Biochemist: The target is a DUF1844 domain-containing protein from Planctomycetota: MSETEATILSRLVDPETPTLSEEAARSILAMRFSADDEATMHVLLDKANAGTITPDEQEVADTYERIGHMLALMQSKARLSLKDSPSAA

The starting binder is a nanobody, numbered sequentially along its chain: QVQLQESGGGLVQPGGSLRLSCAASGFTSFINVMGWFRQAPGKEREFVAASVWLDGATNYADSVKGRFTISTDNAKNTVYLQMNSLNSGDTAVYYCAAAFYRPGPADSEDDYHYWGQGTQVTVSS

The predicted pose of the binder on its target:
Amino acid sequence: MSETEATILSRLVDPETPTLSEEAARSILAMRFSADDEATMHVLLDKANAGTITPDEQEVADTYERIGHMLALMQSKARLSLKDSPSAA
Amino acid sequence: QVQLQESGGGLVQPGGSLRLSCAASGFTSFINVMGWFRQAPGKEREFVAASVWLDGATNYADSVKGRFTISTDNAKNTVYLQMNSLNSGDTAVYYCAAAFYRPGPADSEDDYHYWGQGTQVTVSS
Repeated sequence: MSETEATILSRLVDPETPTLSEEAARSILAMRFSADDEATMHVLLDKANAGTITPDEQEVADTYERIGHMLALMQSKARLSLKDSPSAA
Repeated sequence: QVQLQESGGGLVQPGGSLRLSCAASGFTSFINVMGWFRQAPGKEREFVAASVWLDGATNYADSVKGRFTISTDNAKNTVYLQMNSLNSGDTAVYYCAAAFYRPGPADSEDDYHYWGQGTQVTVSS
């Protein structure tokens, strides 16, 4: 994922601002890649490290990285939002 | 394959300090959690500490909280474990581990996809 895409996603999600409701934050923290998607990521990473990844496979890997980075940003915001919520005490 | 290489293990006196390093090599796409586990002779491997790569959120086993600090160097794809106030109960092989996208600093070894070979830490009595 390019630095420009990462910077845009960070501004869009704004993970350092803990503005999610408790319900929204918990829902976001429940999001996970499926077992099939994780298996695909494992195969793609192994091919990249072996130097056998094709251009089409690299495009799929780049897509997973973009989506995964967005999920990680959202979950960072969600963790911070629950930490700052007095009702979660 | 992602390769994890621990270093910094050794012999230390009780009350001493040691810093472990774990360097990740190869393509590390999809990795968002790094962790440390340990296994003493005759015991099951147990969680020590974990950190989320993106934001530095951490989790520690109760037995090491306040004594150990996990940290990262993003530029070097390296995670560290600073171990202070060591005692004989800390004697173990320490393993670095890496996980794909997890919602937090995971404390279950089943969450981790890649493992290092381990480095021995011995606290002499």

How does it sit?

Structural biologist: Mostly against helices. CDR1 lies near target L45, N49 and E65, CDR2 near A72, S76 and R79, and CDR3 stretches from H42 to the loop around R32. All structures and binding outcomes here are computed estimates, and none has been measured.

Biochemist: What does D55E do in CDR2?

Structural biologist: D55 hydrogen-bonds to target S76 and forms a salt bridge with R79. With glutamate, predicted binding is much weaker, and the mutant has no reliable placement. The charge is unchanged, so the extra length may spoil the geometry.

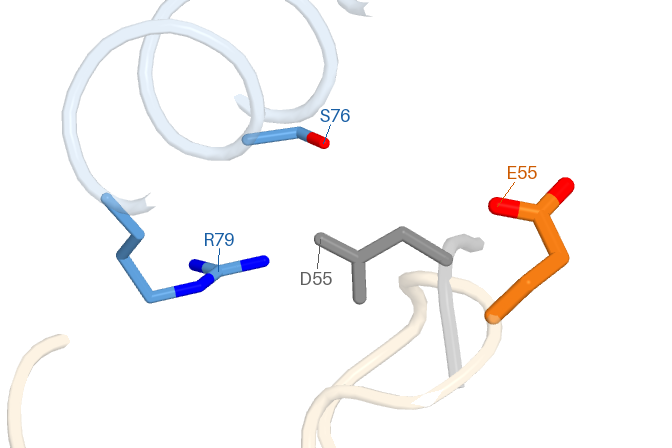
D55E near target S76 and R79, overlaid on the parent's pose, with the old side chain gray, the new one orange and target residues blue. In every panel, a dashed line is a polar contact in that particular model; the text follows the consensus of the predictions, so the two can differ.

Biochemist: And S29T in CDR1?

Structural biologist: S29 only grazes target L45 and E65. The modelled interface improves, so T29 enters the parent sequence. Threonine rests against E65, its added methyl probably giving a closer fit, although binder Y114 loses a hydrogen bond to target H42.

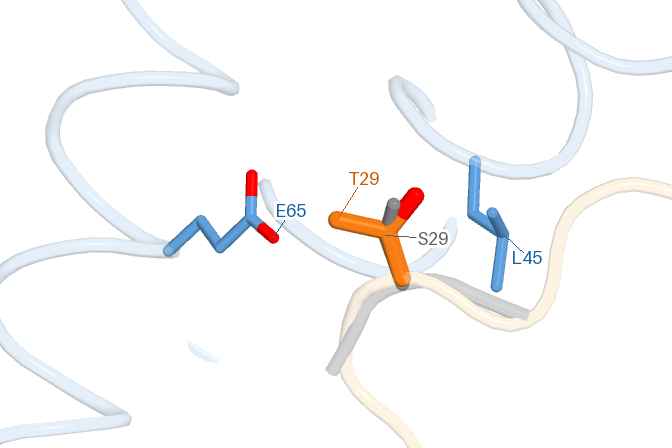
S29T beside target L45 and E65.

Biochemist: What about F27I, R102K and G104R together?

Structural biologist: F27 contacts target A48 and N49, R102 pairs with E38 close to the like-charged R32, and G104 brushes R79. The combination is computed to be favorable, and all three carry forward. I27 adds target L45 and retains a backbone hydrogen bond to N49, K102 keeps the salt bridge, and R104 makes only glancing contact. Better nonpolar packing at 27 is plausible, but no substitution is isolated.

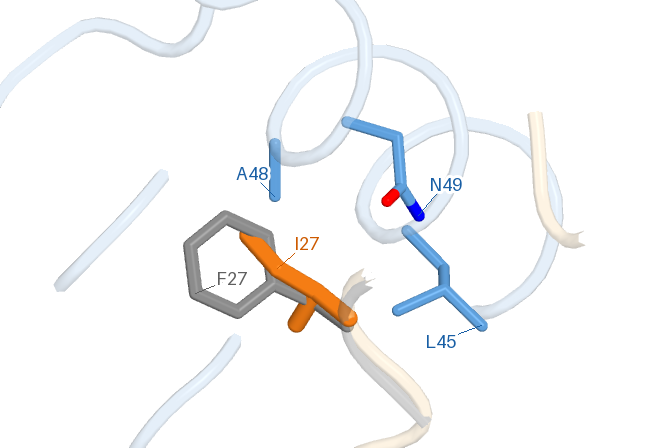
F27I with target L45, A48 and N49.

Biochemist: How do I27Y, T58H and P103Y fare?

Structural biologist: I27 lies against target L45, A48 and N49, T58 has no lasting contact, and P103 touches L29, R32 and Q75. Predicted binding is far weaker. Y27 loses N49, H58 stays uninvolved, and Y103 shifts toward target F33, G68, L71 and A72. Either bulky tyrosine could be displacing its loop.

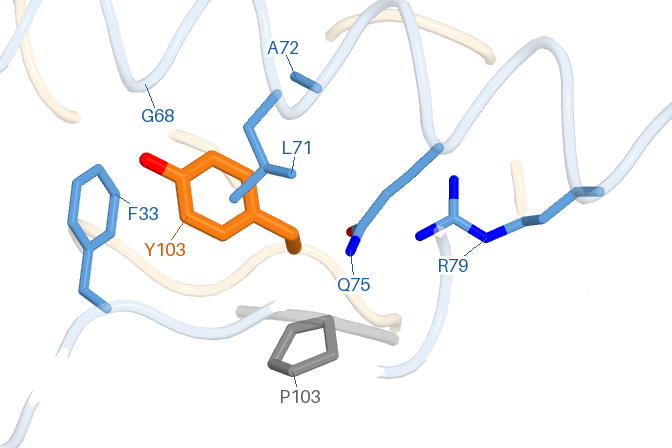
P103Y with target F33, G68, L71, A72, Q75 and R79, the old binder overlaid on the new pose.

Biochemist: What happens with R104S?

Structural biologist: R104 skims target L29, R79 and L82. Predicted binding is about the same, and the parent sequence stays. Serine just brushes R79, suggesting that arginine's length and charge contribute little.

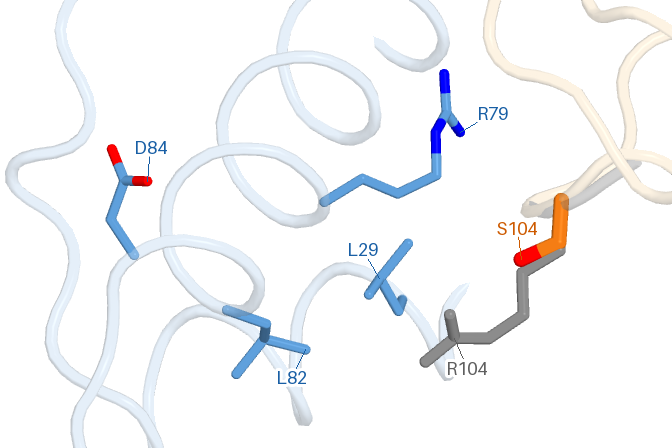
R104S near target L29, R79 and L82.

Biochemist: And I27R, T29D and F30L, all in CDR1?

Structural biologist: I27 covers target L45, A48 and N49, T29 meets E65, and F30 spans M41, L45, A61, Y64 and E65. This set is computed to be strongly unfavorable, leaving the pose uncertain. Arginine on a largely nonpolar patch or aspartate beside a glutamate could be costly, though neither can be singled out.

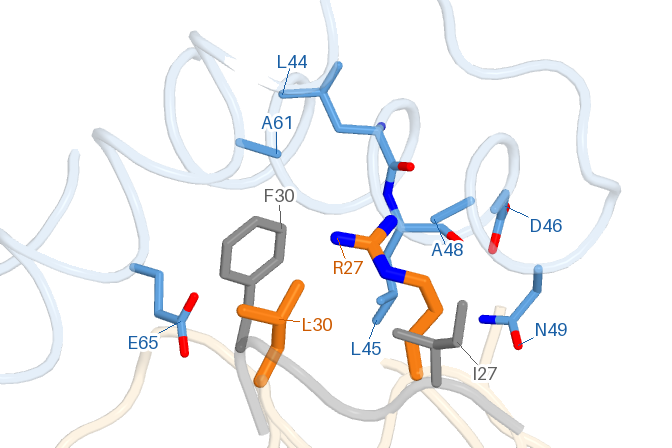
F30L and I27R near target L45, A48, N49, A61 and E65, overlaid on the parent's pose.

Biochemist: What does L54I change?

Structural biologist: L54 sits against target A72 and L73. The modelled interface is essentially as good as before, and the substitution is not kept. Isoleucine also reaches H69, but the two similarly sized hydrophobic residues seem to serve equally well.

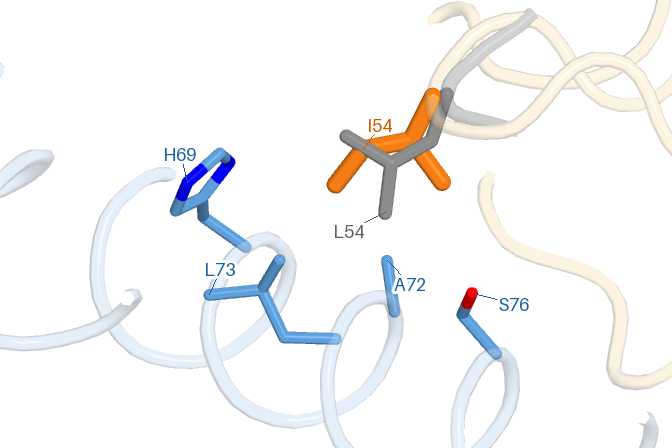
L54I beside target H69, A72 and L73.

Biochemist: Suppose L54I comes with F30M and W53L?

Structural biologist: L54 has those same partners, F30 spreads from target M41 and L45 to E65, and W53 has no persistent contact. Predicted binding is stronger, making this mutant the parent sequence. M30 keeps M41, L45 and E65 while giving up A61 and Y64, and binder I31 now reaches L45. I54 adds H69, and L53 remains uninvolved. Flexible methionine may let CDR1 settle better, but W53L or the combination could also be responsible.

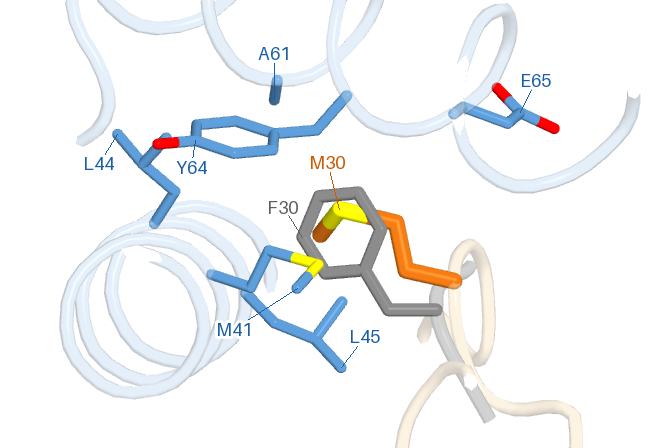
F30M with target M41, L45, A61, Y64 and E65.

Biochemist: What about I27Q, I54W and Y101H?

Structural biologist: I27 meets target L45, A48 and N49, I54 meets H69, A72 and L73, and Y101 lies against F33, M41 and G68. The modelled interface deteriorates sharply, and no dependable pose emerges. Two largely nonpolar contacts become more polar and a third much bulkier, so several causes are possible.

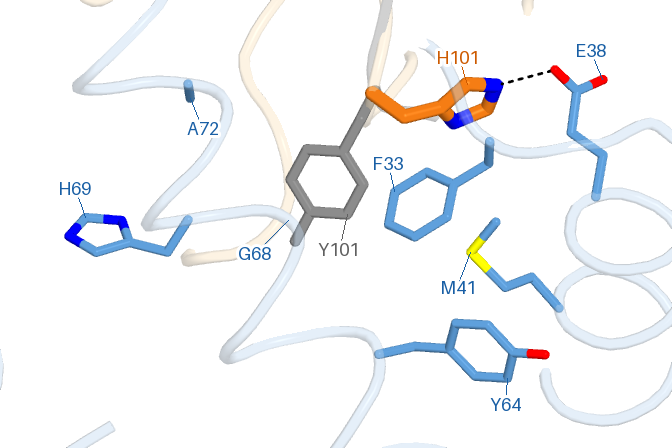
Y101H among target F33, M41 and G68.

Biochemist: And R104V?

Structural biologist: R104 still only skims target L29, R79 and L82. The substitution is computed to be roughly neutral and is not adopted. Valine grazes R79, as serine does, so this position appears tolerant.

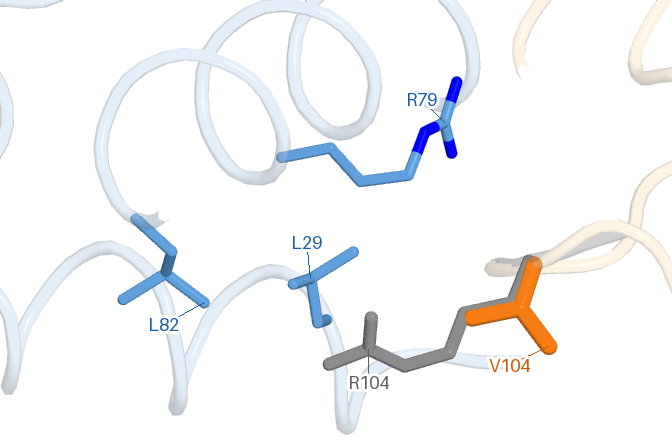
R104V near target L29, R79 and L82.

Biochemist: How about T29K, D55L and Y114A?

Structural biologist: T29 now lightly touches target L45 and E65, D55 engages S76 and R79, and Y114 rests on H42 and L45 while hydrogen-bonding to D46. Predicted binding is much weaker, with no trustworthy placement. Leucine cannot make aspartate's polar bonds and alanine lacks tyrosine's reach, but their shares and lysine's cannot be separated.

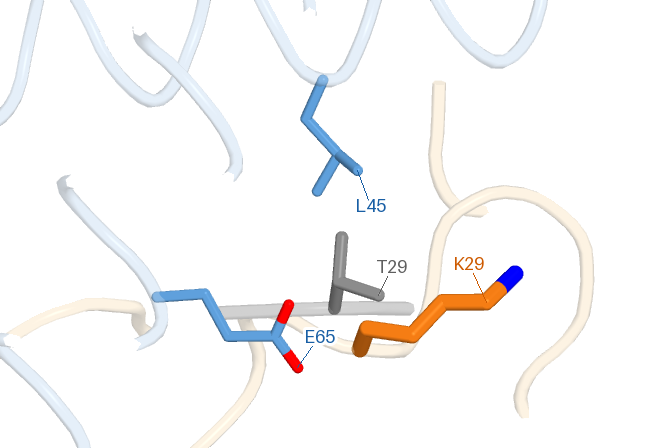
T29K near target L45 and E65, overlaid on the parent's pose.

Biochemist: What follows from I27S, V52W and F100L?

Structural biologist: I27 covers target L45, A48 and N49, V52 brushes R79, and F100 contacts M41, H42 and L45. The modelled interface deteriorates greatly. S27 retains only the backbone bond to N49, W52 finds no stable partner, and L100 loses L45. Uncovering that leucine from two sides may contribute.

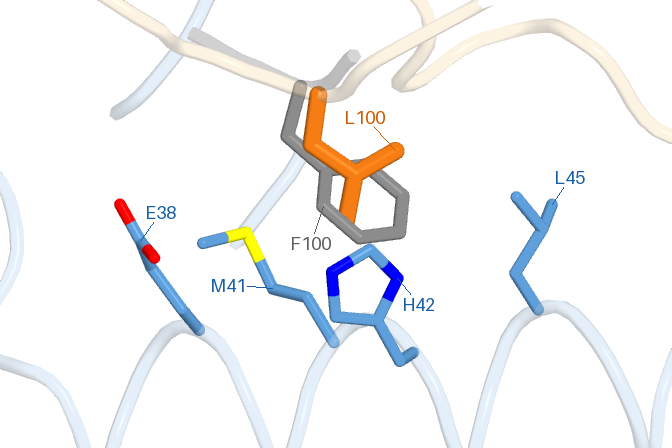
F100L with target M41, H42 and L45.

Biochemist: And P103Y by itself?

Structural biologist: P103 nestles against target L29, R32 and Q75, with a backbone hydrogen bond to R79. Tyrosine is computed to be highly unfavorable. It keeps that bond but loses Q75, and the salt bridge from binder D111 to target R32 disappears. Proline's ring probably holds CDR3 in a shape that suits this surface.

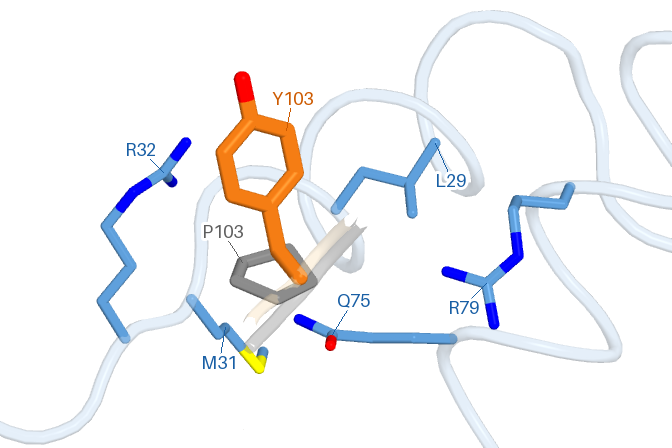
P103Y beside target L29, R32, Q75 and R79.

Biochemist: What does Y101K do?

Structural biologist: Y101 lies against target F33, M41 and G68. With lysine, predicted binding is far weaker. M41 contact is lost, and binder M30, I54 and P103 each lose a partner. A slender, charged chain likely substitutes poorly for a broad ring in this nonpolar spot.

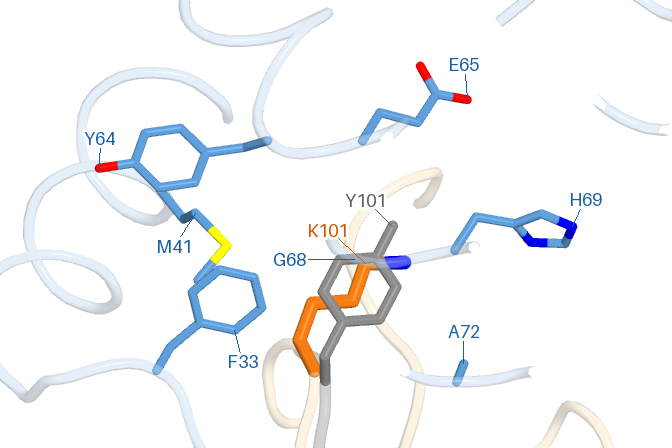
Y101K with target F33, M41 and G68.

Biochemist: And H113N?

Structural biologist: H113 leans on target E38. Predicted binding hardly changes, and histidine stays. Asparagine only brushes E38 and H42, so the histidine contact seems dispensable.

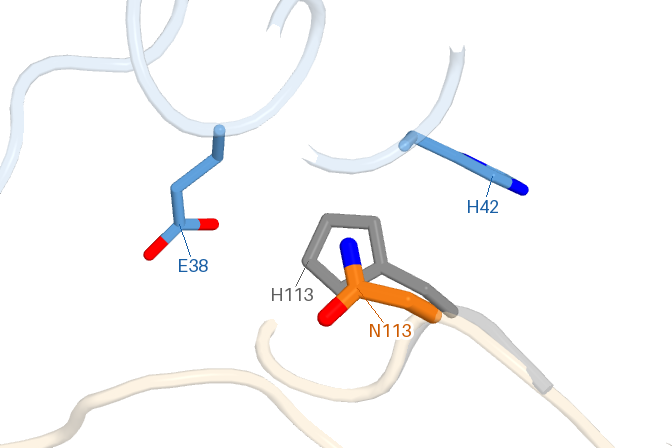
H113N near target E38 and H42.

Biochemist: What about restoring two phenylalanines, I27F and M30F, along with P103G?

Structural biologist: I27 and M30 both touch target L45, while P103 meets L29, R32 and Q75. The modelled interface deteriorates markedly. F30 regains A61 and Y64, but binder positions 2, 27 and 31 leave L45, and G103 makes only backbone bonds, to Q75 and R79. A looser CDR3 and poorer coverage of L45 could both matter.

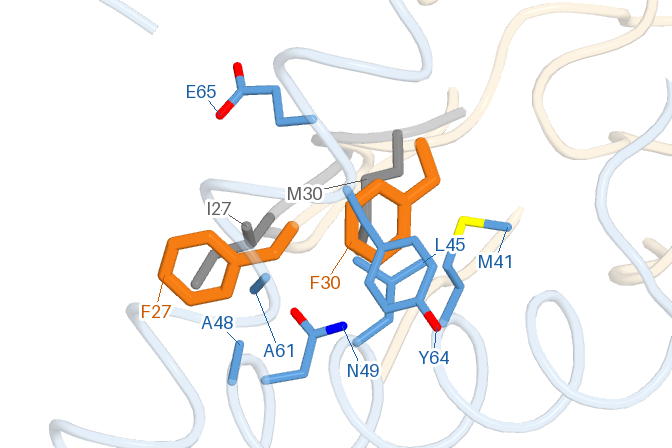
M30F and I27F with target M41, L45, A48, N49, A61, Y64 and E65.

Biochemist: How does P103I fare?

Structural biologist: P103 contacts target L29, R32 and Q75, and its backbone bonds to R79. Predicted binding is much weaker. Isoleucine preserves all of these, so its own contacts do not explain the result. Binder I54 loses target H69 and Y101 loses M41, consistent with proline shaping the loop.

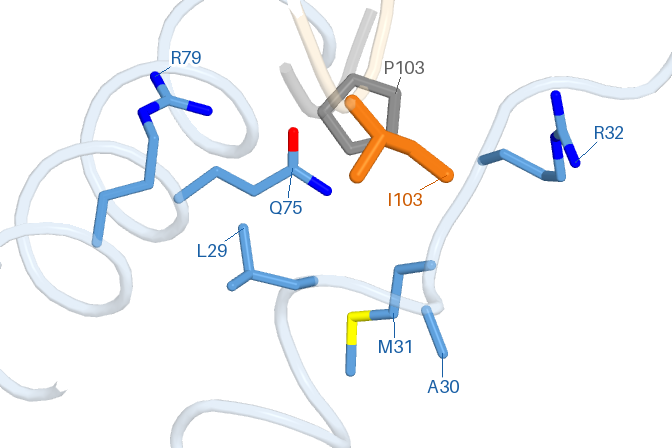
P103I beside target L29, R32, Q75 and R79.

Biochemist: And M30F, Y101F and P103G together?

Structural biologist: M30 touches target M41, L45 and E65, Y101 touches F33, M41 and G68, and P103 touches L29, R32 and Q75. The set is computed to be very unfavorable. F30 adds A61, F101 moves toward D37, E38 and Y64, and G103 has only backbone bonds. Binder V2, I27 and I31 all lose L45. Removing proline may be enough, but these substitutions are not separated.

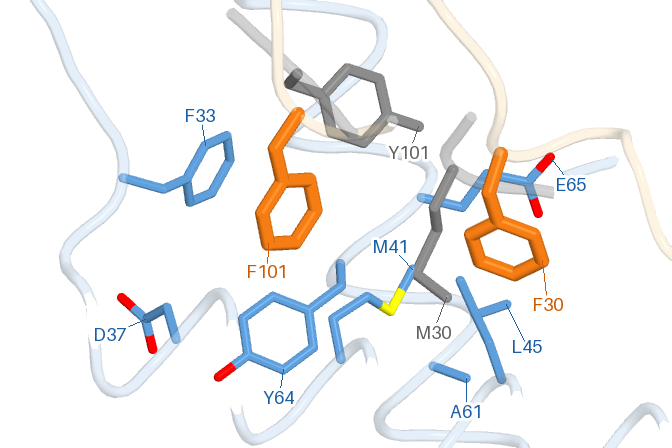
Y101F and M30F with target F33, D37, M41, L45, A61, Y64 and E65.

Biochemist: What happens with Y114E?

Structural biologist: Y114 rests on target H42 and L45 and hydrogen-bonds to D46. The modelled interface deteriorates severely. Glutamate holds no lasting contact, and binder M30 and I31 also lose L45. It probably suffers both from lacking the ring and from repulsion by D46.

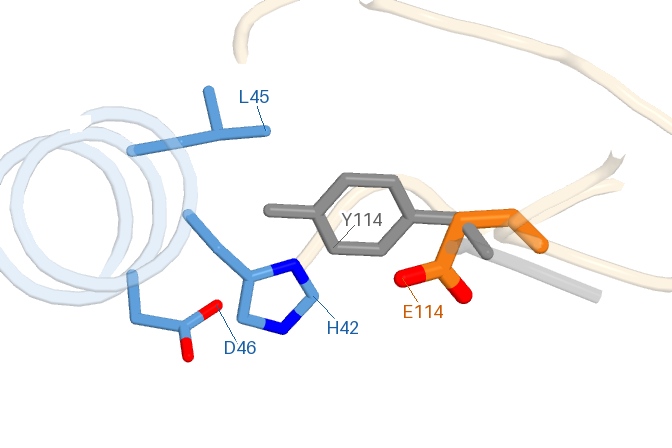
Y114E near target H42, L45 and D46.

Biochemist: Which design comes out best overall?

Structural biologist: The one carrying F27I, S29T, F30M, W53L, L54I, R102K and G104R. Its modelled interface is confident, and predicted binding is far stronger than at the start. Its sequence is: QVQLQESGGGLVQPGGSLRLSCAASGITTMINVMGWFRQAPGKEREFVAASVLIDGATNYADSVKGRFTISTDNAKNTVYLQMNSLNSGDTAVYYCAAAFYKPRPADSEDDYHYWGQGTQVTVSS

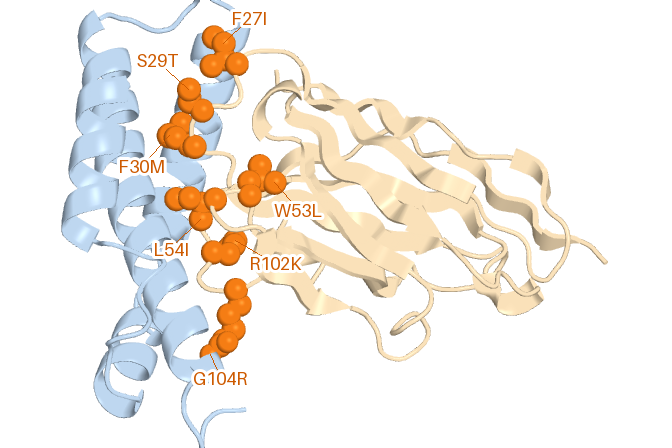
The final complex, with the target pale blue, the binder pale orange and side chains that differ from the start as orange spheres.

Biochemist: So what does this target want from a binder?

Structural biologist: The predictions favor nonpolar coverage around target M41 and L45, supplied by binder V2, I27, M30, I31 and F100, though their individual contributions are unresolved. Single substitutions support threonine at binder 29, short acidic D55 facing target S76 and R79, the Y101 ring against F33 and M41, proline at 103, and Y114 beside H42, L45 and D46. Leucine or isoleucine suits position 54, and K102 pairs with target E38, while 104 and 113 tolerate the changes tried. The predictions argue against lengthening D55, replacing P103, putting a charged chain in place of either tyrosine, or combining changes that uncover target L45.